# Minibinder design against an Actinomycetota SCP2 sterol-binding domain-containing protein

Target sequence: MSKYLTQEWLDETGKMADSQPERPGASARMQYVITGGPEGDIKYYWILENGKILESKLGELPDSDFTMTLTYDDSVKVQKGELDANAAFMQGRMKVTGNMGKLMTLMPLTNSPEYKALQEEIREITEY

Starting binder: QKLSEEELEEAIRYLRRLYKSYEQEIREALKNGKEDPKEARKKLRELRAREKKNIAEIKEENQQ

In silico complex, binder last:
């Protein structure tokens, strides 16, 4: 069990993603900004290369392709499966800045059965 | 980095599919009495506006 939005949580979830299939062209430098949480605003990022997570760390990524911004409460709902991430985006609850087209190219990955199974596993090990 | 012309068209198609699916969810909720008609109309207007804005942004970003 790892606390949401800690480096430990990022390390654990990154290791769990090692079994994801390689997906040529599914590459992006992805910045997350989570606002208004119990410990304030938290930034973290993923570096994705061909469907694999090369790096996931707290902090700001200088050359991110796009930034996804959510409130803490909405991010917890997404993490728990109570709010679909695509719905959050379409409702304006997840704000995307930067290369939104690049984000769209990743949608086949995020809709895959392998990715959905990973998200369920992450939910099981996440504490709030 | 710029998307190829084919990649750009595919990204836009995917975005439109997302908005169409959510629009259908709003209509279904309205049909089943789970959504107020005034609120459903507001959500649909906002959804269409966001879709247009996002498509324009994808095209603009890809020109830089």

All structures were generated by a model, and the effects on binding were predicted from them rather than measured.

## The N-terminal loop and the helix faces

The first candidate carried L3R, at a binder loop leucine that lay against the target's Gly101 and Thr105. The modelled interaction got weaker. Arg3 found no lasting partner, and a new hydrogen bond from binder Glu61 to the backbone of target Met100 apparently did not repay the lost packing.

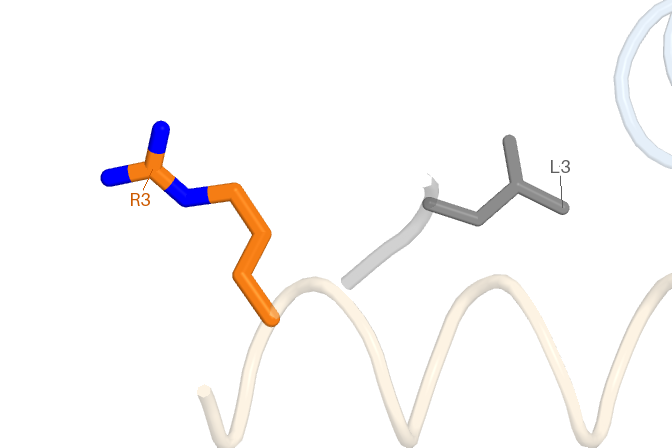
L3R with the parent laid onto the new pose; close-ups show old side chains in gray, new ones in orange and any target residues in blue. Only one of the repeated predictions is pictured each time, with dashes for its possible hydrogen bonds; a bond that most other predictions lack is treated as absent in the text.

A11M, R50L and E61Y were tried together. Ala11 had touched target Met104, Arg50 had met Gln91 and hydrogen-bonded to the Met90 backbone, and Glu61 had rested on Asn99. The calculation strongly disfavored this candidate. It could not be placed reliably on the target, leaving no contacts to interpret.

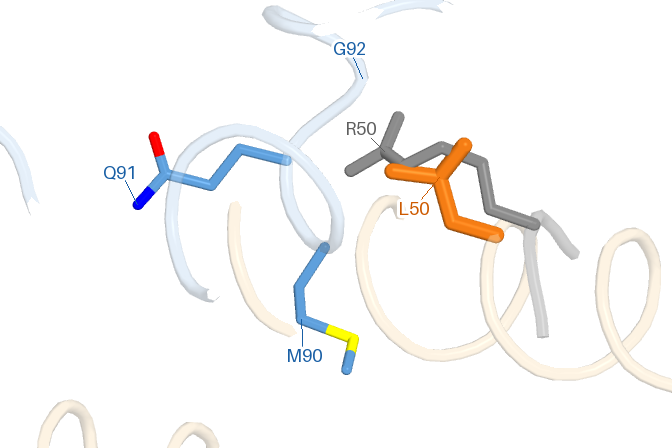
R50L beside target Met90, Gln91 and Gly92.

Next, R50W replaced the same arginine, alongside L15Y and N54V. Leu15 had contacted the target's Phe89 and Met104, and Asn54 its Met100. The set came out far behind in the prediction, with no dependable binding mode. Two larger rings may have crowded the interface, but neither was tested alone.

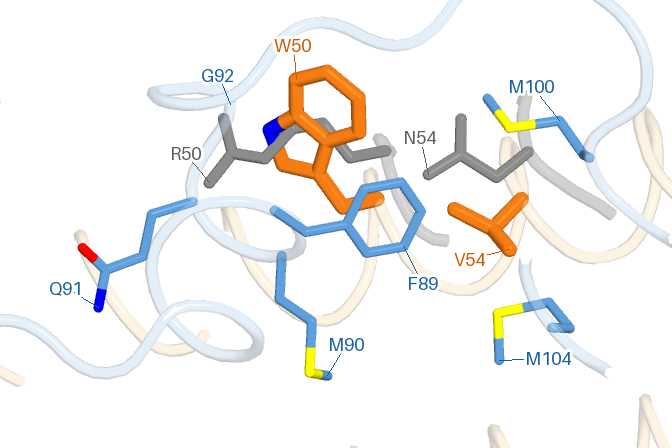
R50W and N54V near target Phe89, Met90, Gln91 and Met100.

Q1F, A11T and R50Y changed Gln1, which had a backbone hydrogen bond with target Asn99, and again the residues facing target Met104 and Met90. The combination was predicted to be highly deleterious, and the binder's placement became uncertain.

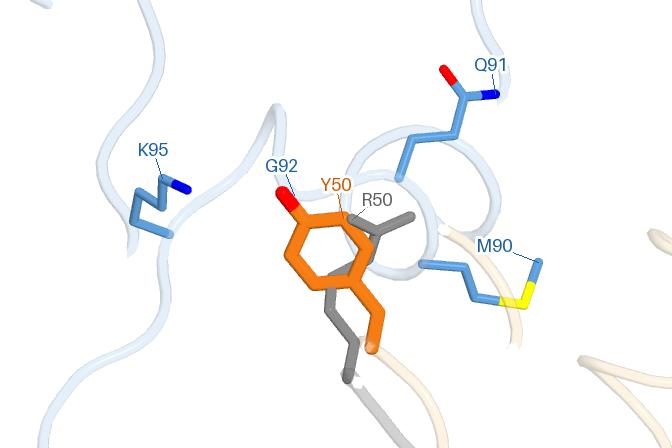
R50Y with target Met90, Gln91, Gly92 and Lys95.

A11T was then made alone, at the alanine next to target Met104. The modelled interaction got much weaker, again without a trustworthy pose, so this mutation could have accounted for the previous result. A hydroxyl may be poorly tolerated against this nonpolar surface.

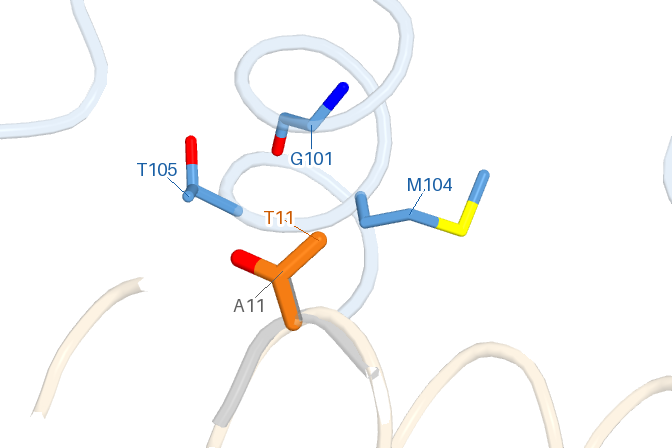
A11T laid onto the parent's pose, near target Gly101, Met104 and Thr105.

## Around target Asn99, Met90 and Met100

E61H replaced the helix 2 glutamate that rested on target Asn99. It came out ahead in the prediction and became the parent, the design on which further mutations were made. His61 kept that contact and added target Gly98. Its flat ring may have fitted this loop better than a flexible, charged side chain.

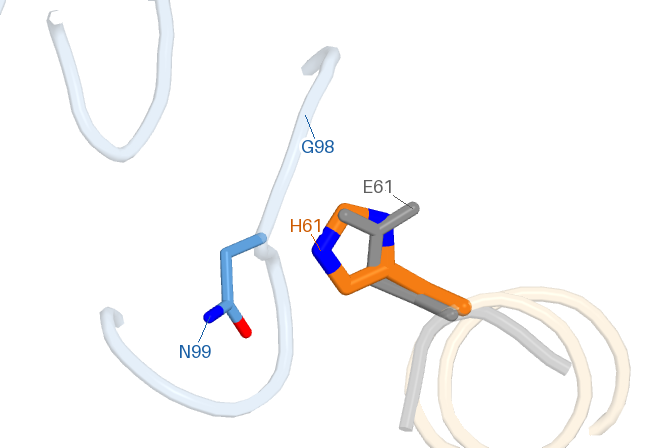
E61H beside target Gly98 and Asn99.

L15I, Y22F and R50F followed. Leu15 had touched target Phe89 and Met104, while Tyr22 and Arg50 both lay against Met90 and Gln91, the tyrosine hydrogen-bonding to Gln91 and the arginine to both backbones. The calculation disfavored the set. Ile15 kept only Met104. Phe22 added target Ala87 and Phe50 sat on Gln91 and Gly92, but neither ring could supply the hydrogen bonds, a plausible part of the cost.

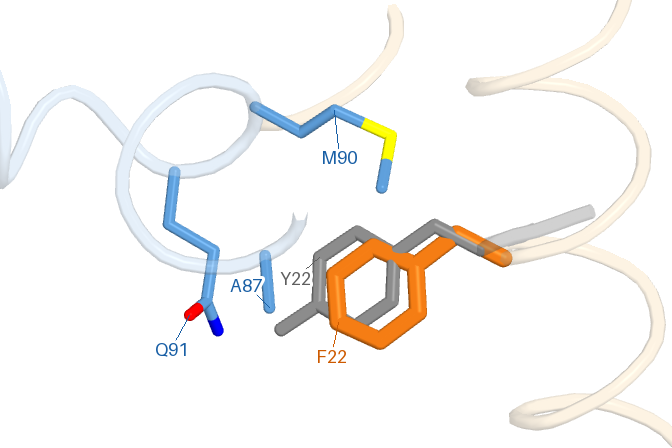
Y22F with target Ala87, Met90 and Gln91.

Another candidate combined E7R, Y14W and I58Q. Glu7 had grazed target Thr105, Tyr14 had contacted Met107 and hydrogen-bonded to Asn111, and Ile58 had covered Met100 and Gly101. It fell far behind the parent in the prediction and gave no reliable complex. Making position 58 polar was one possible cause.

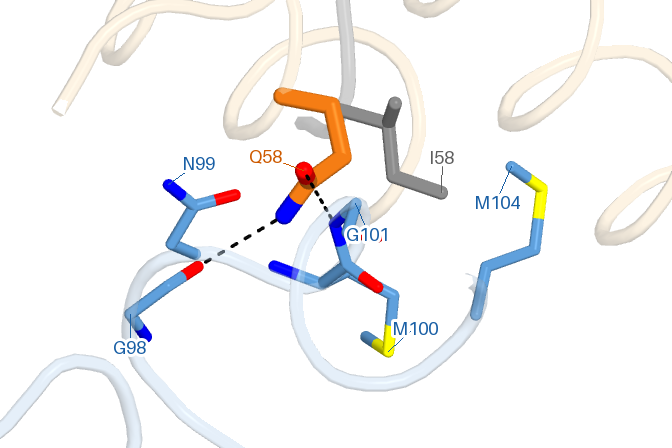
I58Q among target Asn99, Met100, Gly101 and Met104.

E7W, R50N and I58F revisited the binder residues beside target Thr105, Met90 and Met100, respectively. The modelled interaction became much weaker. With the pose unresolved, the effect of added bulk could not be separated from the loss of the arginine.

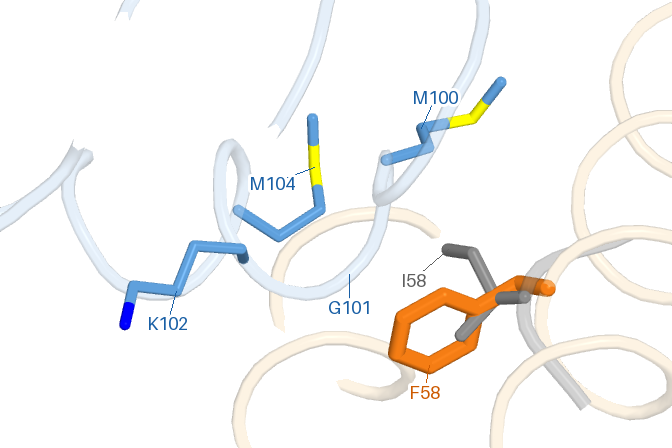
I58F laid onto the parent's pose, near target Met100, Gly101, Lys102 and Met104.

L18F enlarged a helix 1 leucine that sat against target Asn86 and Met90. It was predicted to be deleterious. Phe18 retained both partners and also reached Met107, so the contacts did not explain the result.

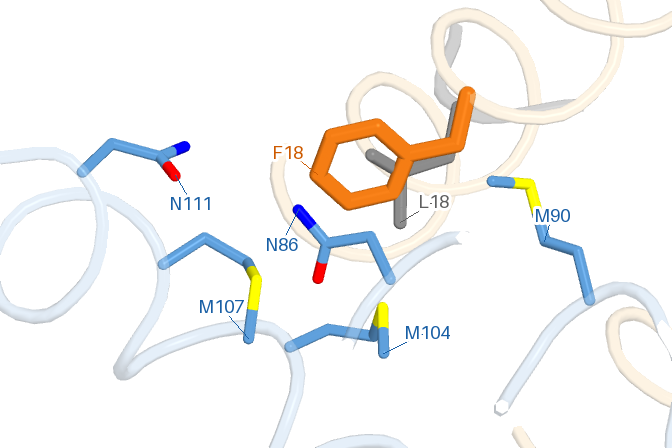
L18F with target Asn86, Met90 and Met107.

Y14I, Q24R and N54Y changed the tyrosine at target Met107 and Asn111, a glutamine with no stable contact, and the asparagine on target Met100. The modelled interaction got much stronger, and all three were carried forward. Tyr54 spread across target Phe89, Met90 and Met100 and hydrogen-bonded to the Phe89 backbone. Ile14 touched target Met104 and Met107, while Arg24 stayed unengaged. Tyr54 looked the likeliest contributor, since aromatic rings pack well with methionine and its hydroxyl had a partner, but it was not tested alone.

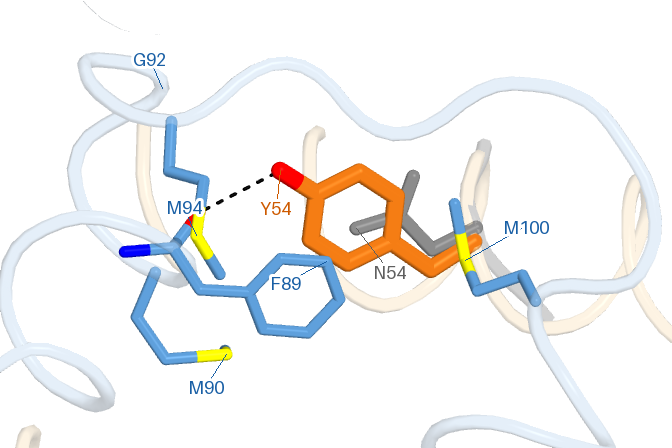
N54Y among target Phe89, Met90, Met94 and Met100.

## Along the target helix from Gly101 to Asn111

A11I, E51G and H61Q were made on this parent. Ala11 had touched target Gly101 and Met104, Glu51 had no regular partner, and His61 had lain on target Gly98 and Asn99. The calculation strongly disfavored the candidate, and no clear pose emerged to show why.

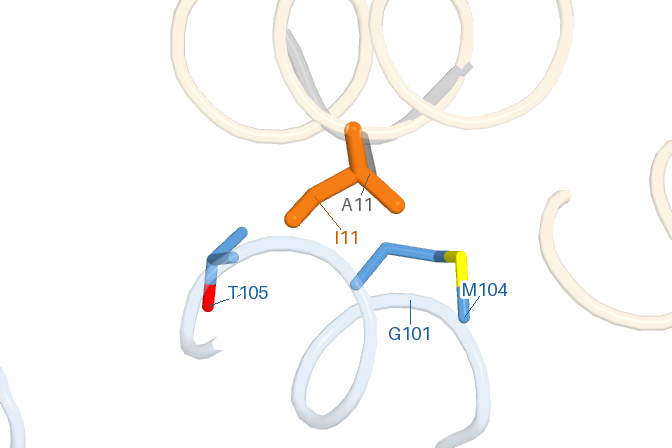
A11I laid onto the parent's pose, beside target Gly101, Met104 and Thr105.

L3V, A11G and Y22I each shrank a side chain. Leu3 had contacted the target's Gly101 and Lys102, Ala11 its Gly101 and Met104, and Tyr22 its Ala87 and Met90. The predicted effect was strongly deleterious. Val3 moved to Lys102 and Thr105, Gly11 only brushed Met104, and Ile22 kept just Met90. Binder Leu47 and Arg50 also stopped packing against Met90, so thinner coverage at several places probably contributed.

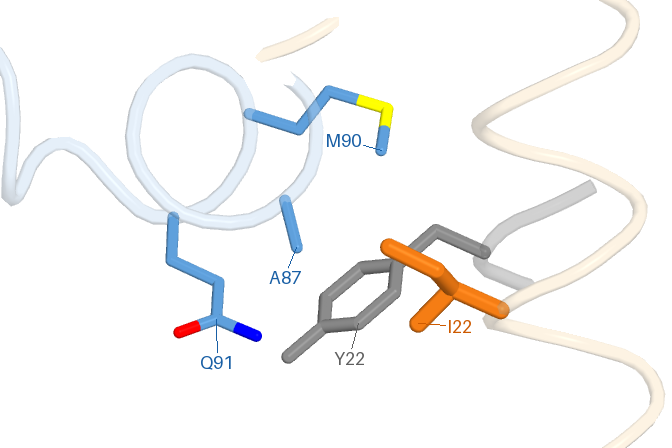
Y22I beside target Ala87, Met90 and Gln91.

L3F put a ring in place of the leucine on target Gly101 and Lys102. It was predicted to be neutral and was not kept. Phe3 added target Thr105, but gains and losses elsewhere, including the loss of binder Ala11's contact with target Met104, may have evened things out.

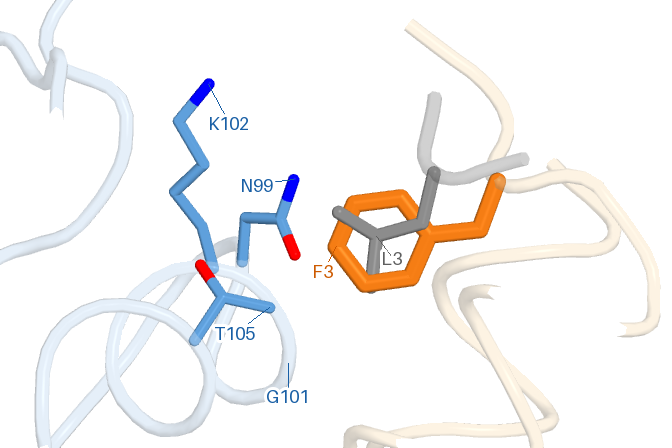
L3F with target Asn99, Gly101, Lys102 and Thr105.

I14D introduced a charge where isoleucine had met target Met104 and Met107. The candidate came out about level in the prediction, and the parent kept Ile14. Asp14 hardly reached either methionine, suggesting that packing from position 14 mattered little.

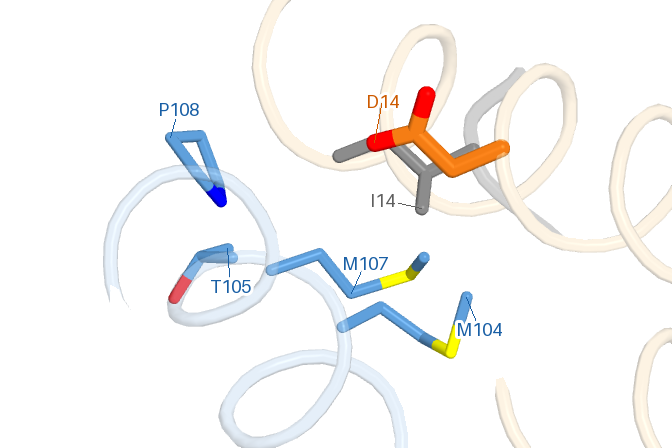
I14D near target Met104, Met107 and Pro108.

A11I and E51G returned, this time with K31R. Of the replaced residues, only Ala11 had steady target contacts, at Gly101 and Met104. The calculation favored this candidate, which became the parent. The binder shifted, setting Ile11 against target Met104, Thr105 and Pro108 and Glu10 against Pro108, while its N-terminal loop left Asn99, Gly101 and Lys102. Wider nonpolar coverage by Ile11 was a plausible reason. The comparison also cast suspicion on H61Q in the earlier A11I candidate, although the two differed at position 31 as well.

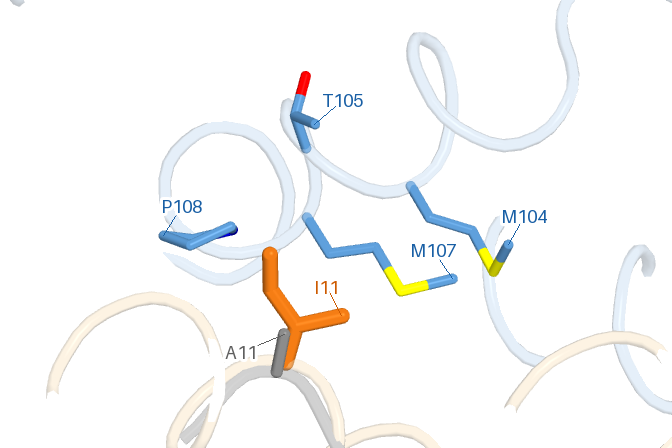
A11I with the preceding parent laid onto the new pose, near target Met104, Thr105, Met107 and Pro108.

## The patch at target Phe89 and Met90

L18H, R50F and Y54W came next. Leu18 had touched target Asn86, Ala87 and Met90, and Arg50 had hydrogen-bonded to the Met90 and Gln91 backbones. Tyr54 had bonded to the Phe89 backbone while lying among Phe89, Met90, Met100 and Met104. The modelled interaction got weaker. His18 added target Asp84, Phe50 moved onto Phe89, Met90 and Met100, and Trp54 kept only Met90 and Met104. The lost backbone hydrogen bonds may have outweighed the new packing.

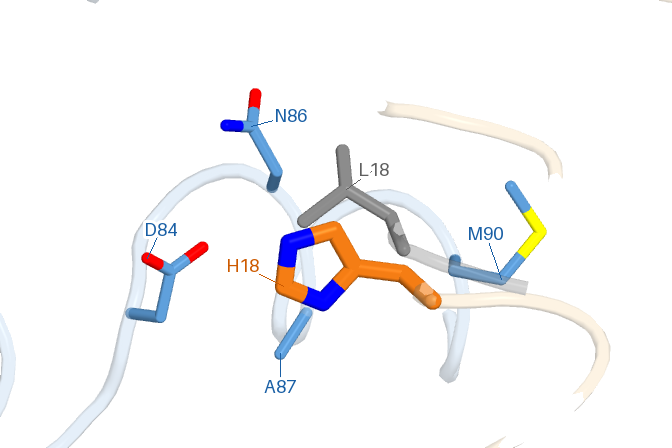
L18H with target Asp84, Asn86, Ala87 and Met90.

L15Y, Y22H and Y54V altered the leucine on target Met90, Met104 and Met107, the tyrosine on Gln91, and the tyrosine bonded to Phe89. The candidate came out far behind in the prediction. Val54 reached only Met104, Tyr15 lost that residue, and His22 added Met90. Valine was probably too short to fill the tyrosine's place, though the other mutations may have shared the blame.

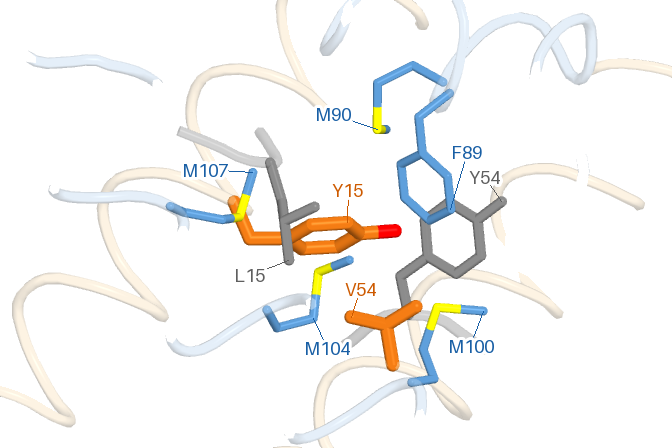
Y54V and L15Y among target Phe89, Met90, Met100, Met104 and Met107.

E25A, L47W and Y54M replaced a glutamate that skimmed target Gln91, a leucine on Met90, and again the tyrosine bonded to Phe89. The set was predicted to be highly deleterious. Ala25 had no stable contact and Trp47 added Gln91. Met54 lacked the Met100 contact and the hydrogen bond, and binder Arg50 lost its bond to the Gln91 backbone. This suggested that nonpolar contact alone was not enough here.

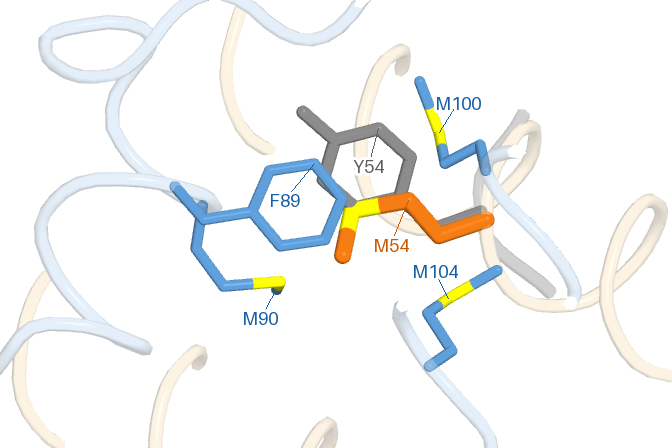
Y54M with target Phe89, Met90, Met100 and Met104.

## The whole interface

The best design came from the A11I, K31R and E51G candidate, which had inherited E61H, Y14I, Q24R and N54Y. It came out far ahead of the starting binder in the prediction, with a confidently modelled interface.

Final binder: QKLSEEELEEIIRILRRLYKSYEREIREALRNGKEDPKEARKKLRELRARGKKYIAEIKEHNQQ

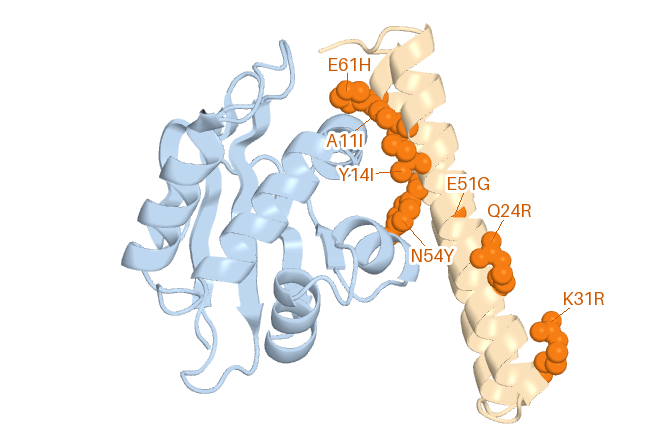
The final complex, with the target in pale blue, the binder in pale orange and side chains that differ from the start as orange spheres.

The predictions favored a binder that covered the target's methionine-rich surface (Met90, Met100, Met104 and Met107) and hydrogen-bonded to the backbone from Phe89 to Gln91. On binder helix 2, tyrosine at 54 did both, arginine at 50 supplied further backbone bonds, and Leu47 and Ile58 added packing. On helix 1, the favored pattern was aliphatic side chains at 11, 15 and 18, with Tyr19 and Tyr22 beside target Met90 and Gln91. Histidine at 61 was the only gain isolated by a single mutation, and most other preferences were inferred from combinations.

Binder position 14 tolerated aspartate, and position 3 accepted leucine or phenylalanine. The calculations argued against arginine at 3, threonine at 11 and phenylalanine at 18. They also disfavored every combination that replaced Leu15, Tyr22, Arg50, Tyr54 or Ile58, including those that traded hydrogen bonds for new nonpolar contacts.